The target is hemerythrin.

Target sequence: MTTEALKTMSRPSTLIEWTDELAVGIQEIDDQHRLLVSILNRLHTAMYEHQGKEVAENILGELIDYTKIHFAVEESLMRILGYPEADEHKQHHEELINEVKALQEKLRNGNRSISFELLHFLRMWLTKHIMNEDQLYAPFFLSKGAVATTDNKKSIVGRLWHSVFK

Starting binder sequence: SEREMRMAQQWAQTMLDILVREFGASEDEVLEVIMAIKDSKTADEFMRRFDDAAEKVRKRLEAQ

Structure prediction before any mutation:
Amino acid sequence: MTTEALKTMSRPSTLIEWTDELAVGIQEIDDQHRLLVSILNRLHTAMYEHQGKEVAENILGELIDYTKIHFAVEESLMRILGYPEADEHKQHHEELINEVKALQEKLRNGNRSISFELLHFLRMWLTKHIMNEDQLYAPFFLSKGAVATTDNKKSIVGRLWHSVFK
Amino acid sequence: SEREMRMAQQWAQTMLDILVREFGASEDEVLEVIMAIKDSKTADEFMRRFDDAAEKVRKRLEAQ
Repeated sequence: MTTEALKTMSRPSTLIEWTDELAVGIQEIDDQHRLLVSILNRLHTAMYEHQGKEVAENILGELIDYTKIHFAVEESLMRILGYPEADEHKQHHEELINEVKALQEKLRNGNRSISFELLHFLRMWLTKHIMNEDQLYAPFFLSKGAVATTDNKKSIVGRLWHSVFK
Repeated sequence: SEREMRMAQQWAQTMLDILVREFGASEDEVLEVIMAIKDSKTADEFMRRFDDAAEKVRKRLEAQ
């Protein structure tokens, strides 16, 4: 391992390393969490490698959009399955979205680019949310019939969707 | 808006994947939900119709 490789490894190469501790145990949710982690890591890389303000802002927009989709999925599952703490969980989702919007406005009003402060806030929030809140609902979901993943794939959903929404 | 509708469509496909993969929904049940949402005019209506249809499907699966 070269001296430059050692110097590179002394800095985090990713903001969040995916480990089994982050797994909720419901495959579709874990897949979404993996995607959120990957987008956040891409934002971190874009900032560290100075890929440009526009690149970083586009990735942040992607992260925000997917976070909203992910939150909507969790909230809908909780509502459909009758999860007792659904309202509290939704409130925490709303608090994050509001905090991110406020920080984003502050950075834009200051004519500044995305900061590492925002990245570390998002890292801490995402990992705590998964570990402390999302893992709590998994046993409830599993008790309602969320079970081992089916082996599918080229999802009957995609085919049926396109047959209706062409 | 178009952006809101695209996000709602992405959300709905994800939810349908969950219904199939985690709860065993059939092709007919997936189509039932898709048909319930296909004429929605706003993202809010789309999501509300989705939730209503998906809840009926899940309760039917749970009763089996």

All structures, and every judgment of whether a replacement helps, harms or preserves binding, come from computation rather than measurement.

Against the target, W11R+Q13R makes for a far worse predicted binder than the starting design. In binder helix 1, W11 originally lies against target A72, V73 and S76 and hydrogen-bonds to the A72 backbone, while Q13 touches target W161. The variant cannot be placed reliably. Charge may suit these largely nonpolar surfaces poorly, but the effects of the two arginines cannot be separated.

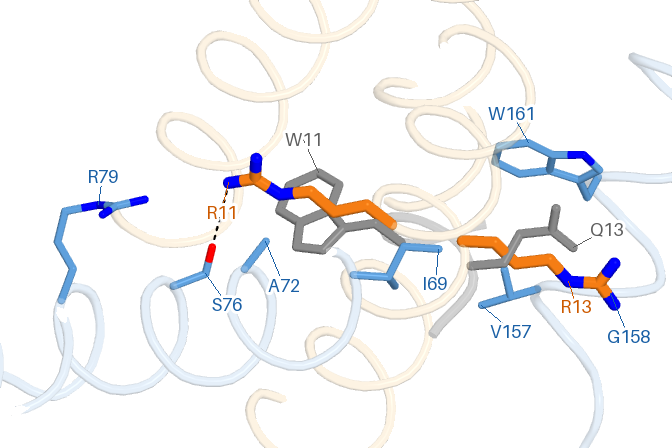
W11R+Q13R near target A72, S76 and W161, with old side chains gray, new ones orange and target residues blue. These views use one predicted model apiece and draw its polar contacts as dashes; only those that persist from model to model count as bonds in the text.

Q10L+W11H is predicted to make the starting design bind worse. Binder Q10 normally touches target I69, next to the patch that W11 covers. Again no dependable pose emerges, so the contacts cannot show which replacement is responsible.

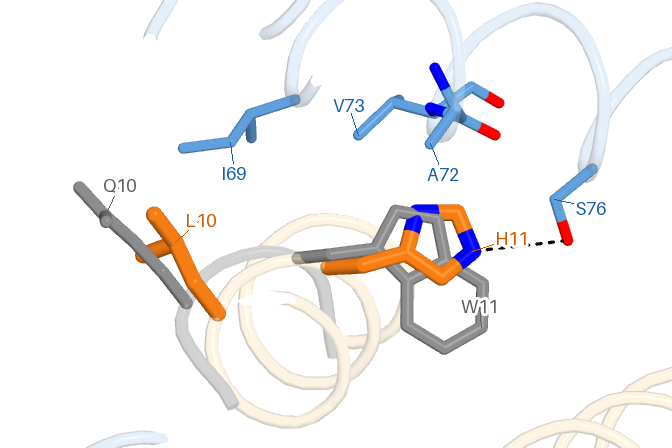
Q10L+W11H near target I69, A72, V73 and S76.

E22I improves predicted affinity and is carried forward. Late in binder helix 1, E22 touches target I26 and A146 and hydrogen-bonds to the Q27 backbone, whereas isoleucine keeps only the A146 contact. Removing a charge from nonpolar surroundings may help, though the contacts alone do not explain the gain.

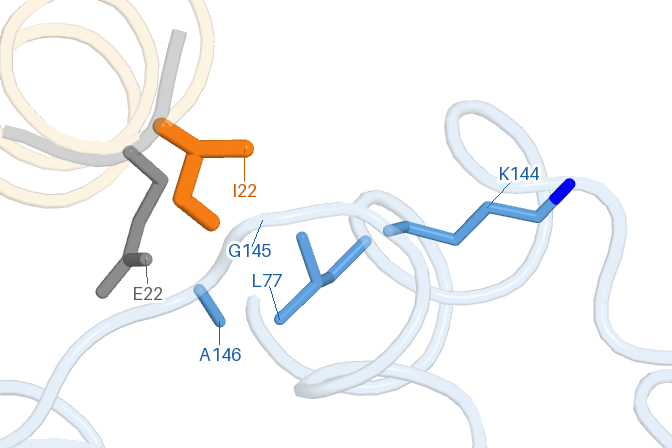
E22I near target G145 and A146, with the old binder laid onto the new pose.

Modelling indicates that I18V weakens the interface relative to the best design so far, which carries E22I. In binder helix 1, I18 spans target E28 and L77, but the shorter valine reaches only L77. Contacts also rearrange near the start of the helix, where binder E4 approaches the like-charged target D65. The site appears to need isoleucine's reach.

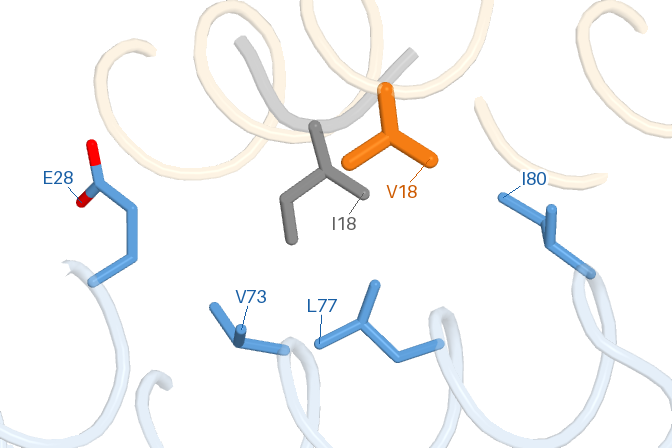
I18V near target E28 and L77.

With I37K in binder helix 2, predicted binding goes down. Isoleucine rests against target W161, and lysine touches both W161 and F165, but probably at the cost of bringing a charge to an aromatic patch. The hydrogen bond from binder W11 to the target A72 backbone also disappears.

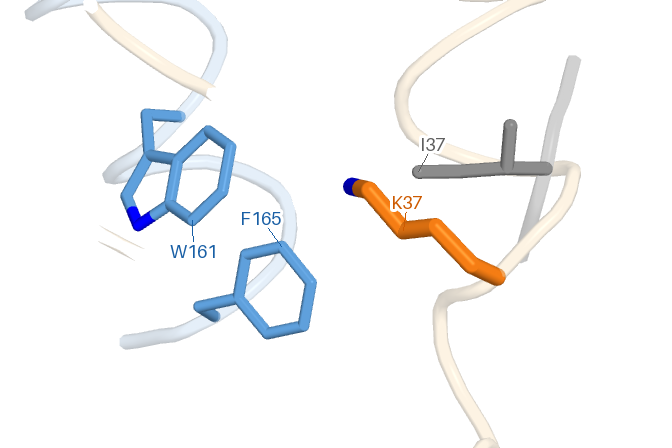
I37K near target W161 and F165.

The A12T+L31K variant is impaired in computed binding. Binder position 12 touches target W161 as either residue, and position 31, in helix 2, only grazes the target before and after. Binder W11 loses its hydrogen bonds to target A72 and S76, perhaps because the bulkier threonine nudges helix 1, although neither replacement is tested alone.

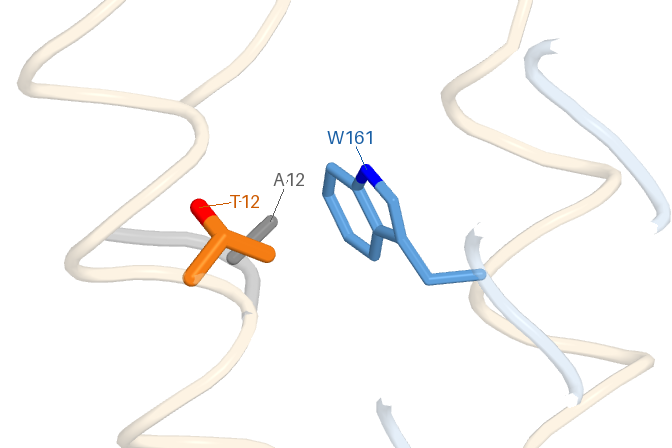
A12T beside target W161.

V30M+F46A makes for a predicted binder about as good as the best design so far, and is not kept. In binder helix 2, methionine adds target I156 to the L160 contact made by valine. In helix 3, alanine gives up the contact F46 makes with target W161. The effects may cancel, or both may be small.

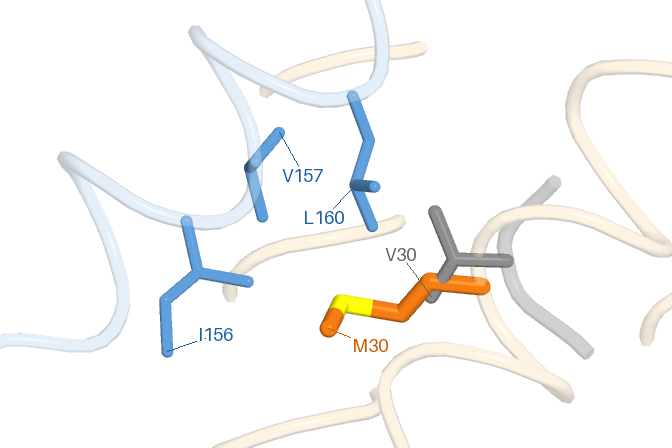
V30M near target I156, V157 and L160.

L16Y+I34L is predicted to make the design bind far worse. Binder L16 touches target V157 and W161, and tyrosine retains only V157. Binder I34 sits against target L160, W161, V164 and F165, and leucine loses F165. Both new residues are still largely hydrophobic, which suggests that shape matters here, though either could account for the drop.

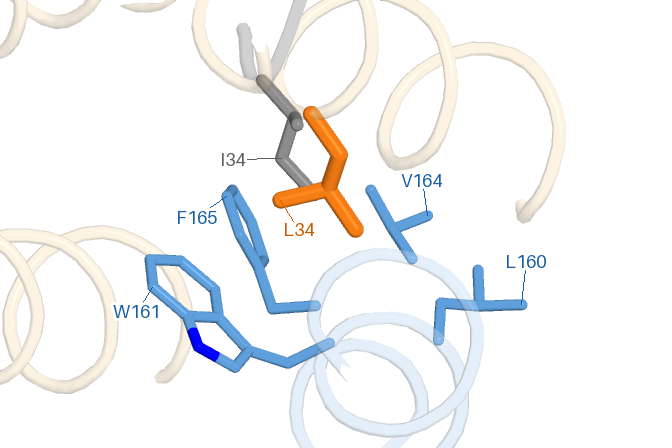
I34L near target L160, W161, V164 and F165.

Q13V weakens predicted affinity. Binder Q13 lies along target W161, and valine touches N152 and V157 as well. However, the pose shifts: binder R3 trades its salt bridge with target D65 for one with E62, and binder E4 comes close to D65. The local gains may not repay this displacement.

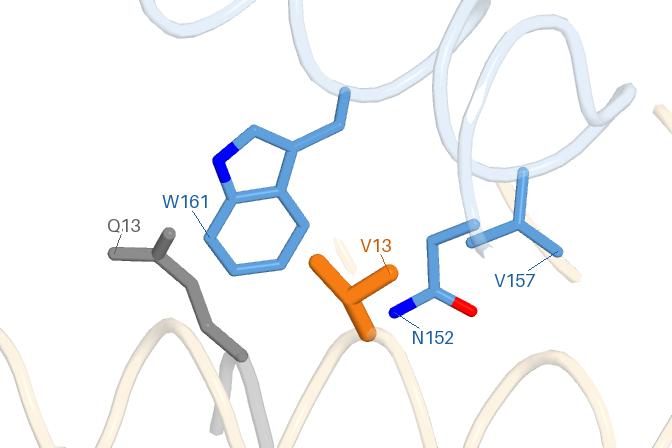
Q13V near target N152, V157 and W161.

According to the model, Q9R+D17S strengthens the interface, and both replacements join E22I in the best design so far. Binder position 9 stays against target W161, where arginine could interact favorably with the aromatic ring. Binder D17 touches target V157, whereas serine hydrogen-bonds to target E28, an acid that aspartate would tend to repel. Binder I22 also gains a backbone hydrogen bond with target A146. The credit belongs to the pair.

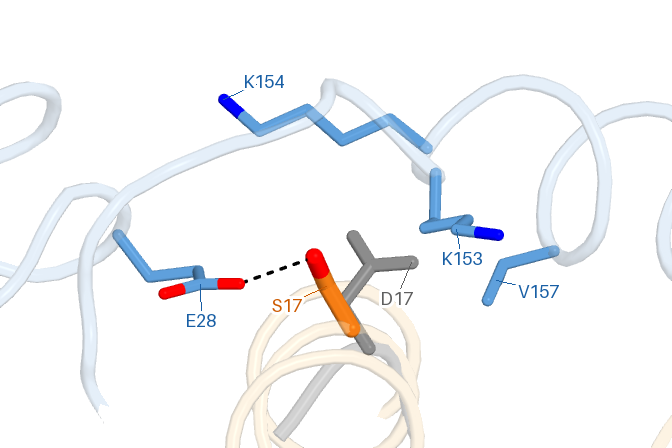
D17S near target E28 and V157.

If M7N is made in this binder, predicted binding stays about level, and methionine is retained. Early in helix 1, M7 touches target D65, K68 and I69, while asparagine reaches only I69. The lost contacts apparently contribute little.

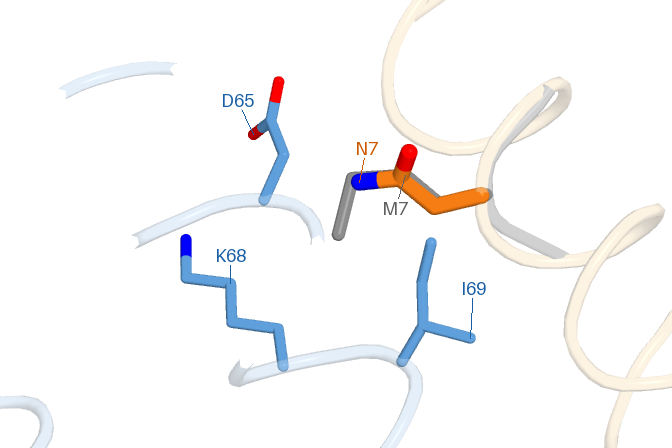
M7N near target D65, K68 and I69.

In computed binding, the W11T+D51L variant is improved, and it becomes the best design so far. Threonine at binder position 11 keeps the contacts with target A72 and V73 but gives up tryptophan's hydrogen bonds to A72 and S76. In binder helix 3, leucine exchanges the salt bridge between D51 and target R79 for contact with S76, R79 and I80. This nonpolar cover may outweigh the lost polar bonds. Neither replacement is isolated, but tryptophan is evidently dispensable in this combination.

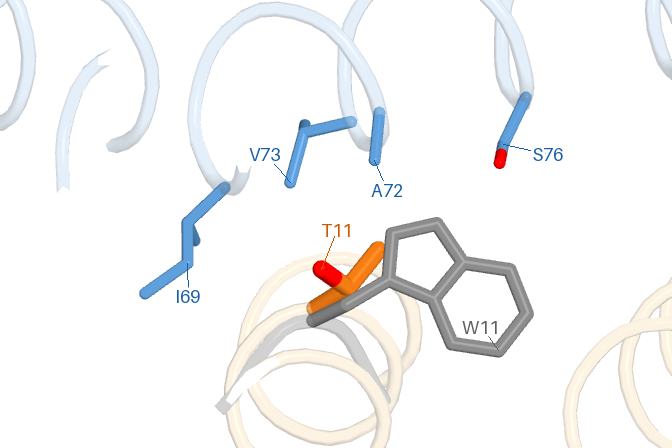
W11T near target A72, V73 and S76.

K38Q makes for an essentially unchanged predicted binder and is not adopted. Both residues at this position in binder helix 2 touch target V164 and F165, suggesting that the side chain's hydrocarbon stem matters more than its charge.

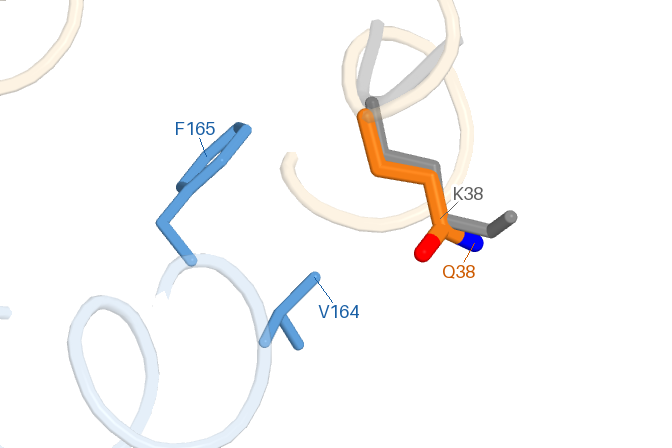
K38Q near target V164 and F165.

With M35L, the design is expected to bind much as before, and methionine stays. Either hydrophobic side chain reaches target V164 from binder helix 2, so the exchange appears conservative.

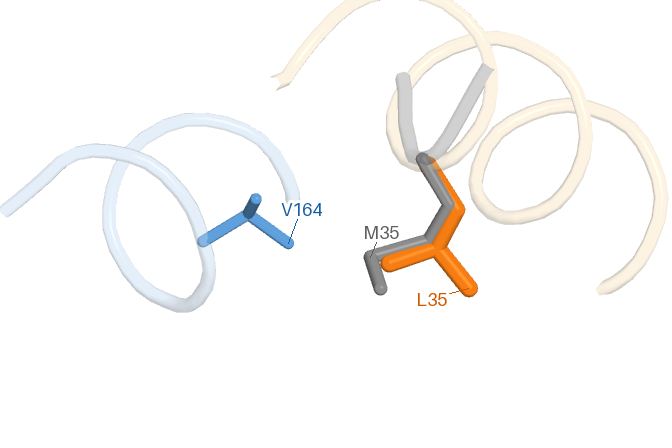
M35L beside target V164.

F23K+I37T sharply weakens predicted affinity. Binder F23 lies against target L81, K144 and G145. Lysine loses G145 and, despite a hydrogen bond to the K144 backbone, brings a positive charge beside that target lysine. Binder I37 now touches target W161 and F165, but threonine only brushes F165. Both replacements reduce hydrophobic cover, and although their shares are unknown, the result agrees with I37K in favoring a nonpolar residue at position 37.

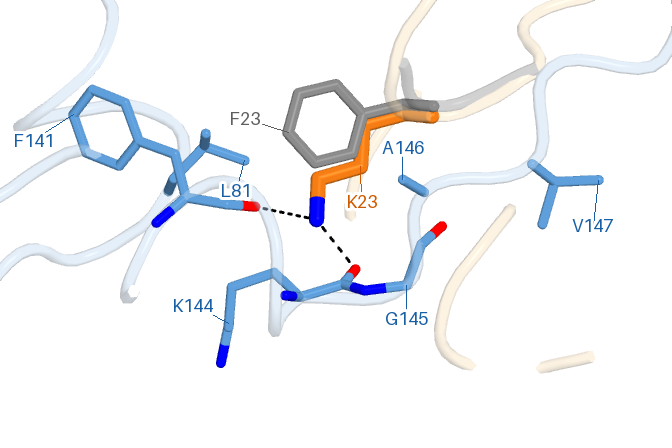
F23K near target L81, K144 and G145.

Modelling suggests that L51F weakens the interface. At binder position 51, phenylalanine touches the same target residues as leucine, namely S76, R79 and I80. The contacts do not explain the loss, though the rigid ring may fit less well.

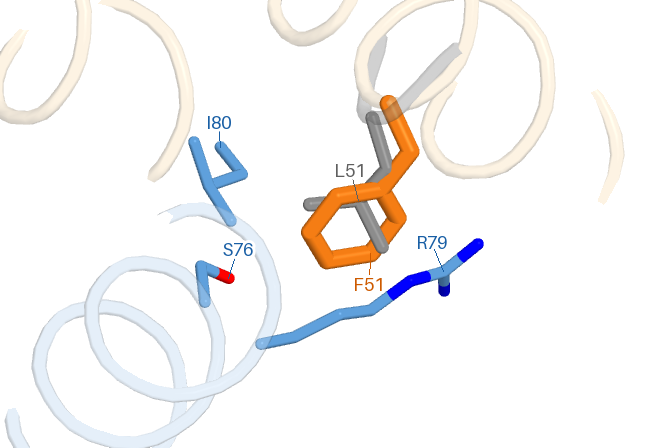
L51F near target S76, R79 and I80.

If R58N is made in binder helix 3, predicted binding holds roughly steady, and arginine is kept. R58 touches target I80 and L81, whereas asparagine loses L81 but hydrogen-bonds to the I80 backbone. A shorter polar side chain seems adequate here.

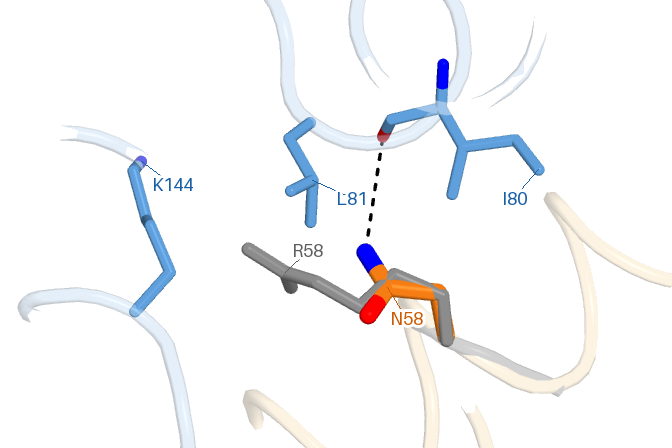
R58N near target I80 and L81.

The M15T variant is improved in predicted binding and is carried forward. In binder helix 1, methionine touches target V73, S76 and L77, and threonine keeps S76 and L77. Nearby, binder I18 gains target I29, and binder L19 gains L77 and I80. The smaller residue may let its neighbors settle closer, outweighing losses that include the hydrogen bond from binder S17 to target E28.

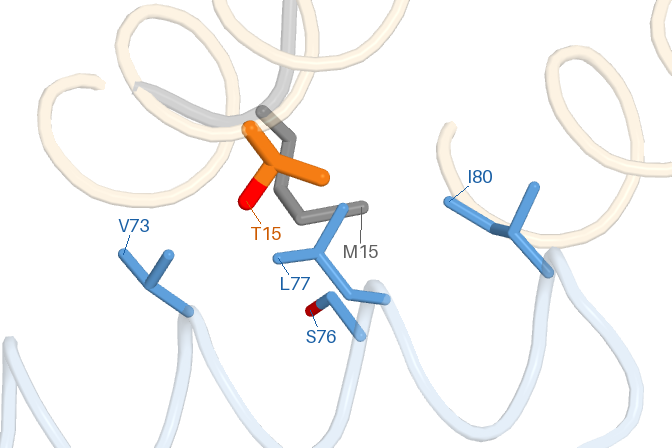
M15T near target V73, S76 and L77.

This last design is the best overall. It carries Q9R+W11T+M15T+D17S+E22I+D51L, has a confidently modelled interface, and is predicted to bind far better than the starting design.

Final binder sequence: SEREMRMARQTAQTTLSILVRIFGASEDEVLEVIMAIKDSKTADEFMRRFLDAAEKVRKRLEAQ

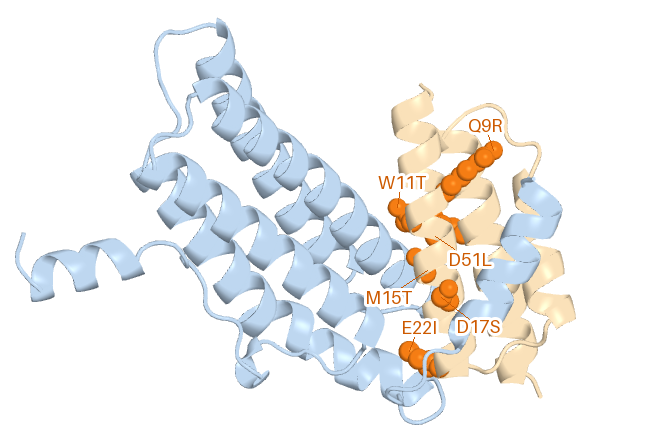
The final complex, with the target pale blue, the binder pale orange and side chains that differ from the start as orange spheres.

The predictions favor a binder that covers two largely hydrophobic target surfaces with well-fitted side chains. The first runs through target A72, V73, S76, L77, I80 and L81. It is met by compact threonines at binder positions 11 and 15, isoleucine rather than valine at 18, L19, F23, and leucine rather than phenylalanine at 51. The second comprises target V157, L160, W161, V164 and F165. It is met by binder L16, I34 and I37, with A12, Q13 and R9 alongside W161. Support for positions 9, 11, 12, 16, 23 and 34 comes only from paired replacements.

Around these surfaces, the predictions favor isoleucine over glutamate at binder position 22 and, together with R9, serine over aspartate at 17. The final model also has salt bridges from binder R3, R21 and E27 to target D65, E28 and R159, and from helix 3 acids to target R79 and K144, though their individual value is untested. Binder positions 7, 35, 38 and 58 tolerate the alternatives tried. The predictions argue against charged or polar residues at 37, valine at 13, and the combinations that put arginine or histidine at 11 or lysine at 23. Throughout, they appear to reward fit more than added bulk or extra contacts.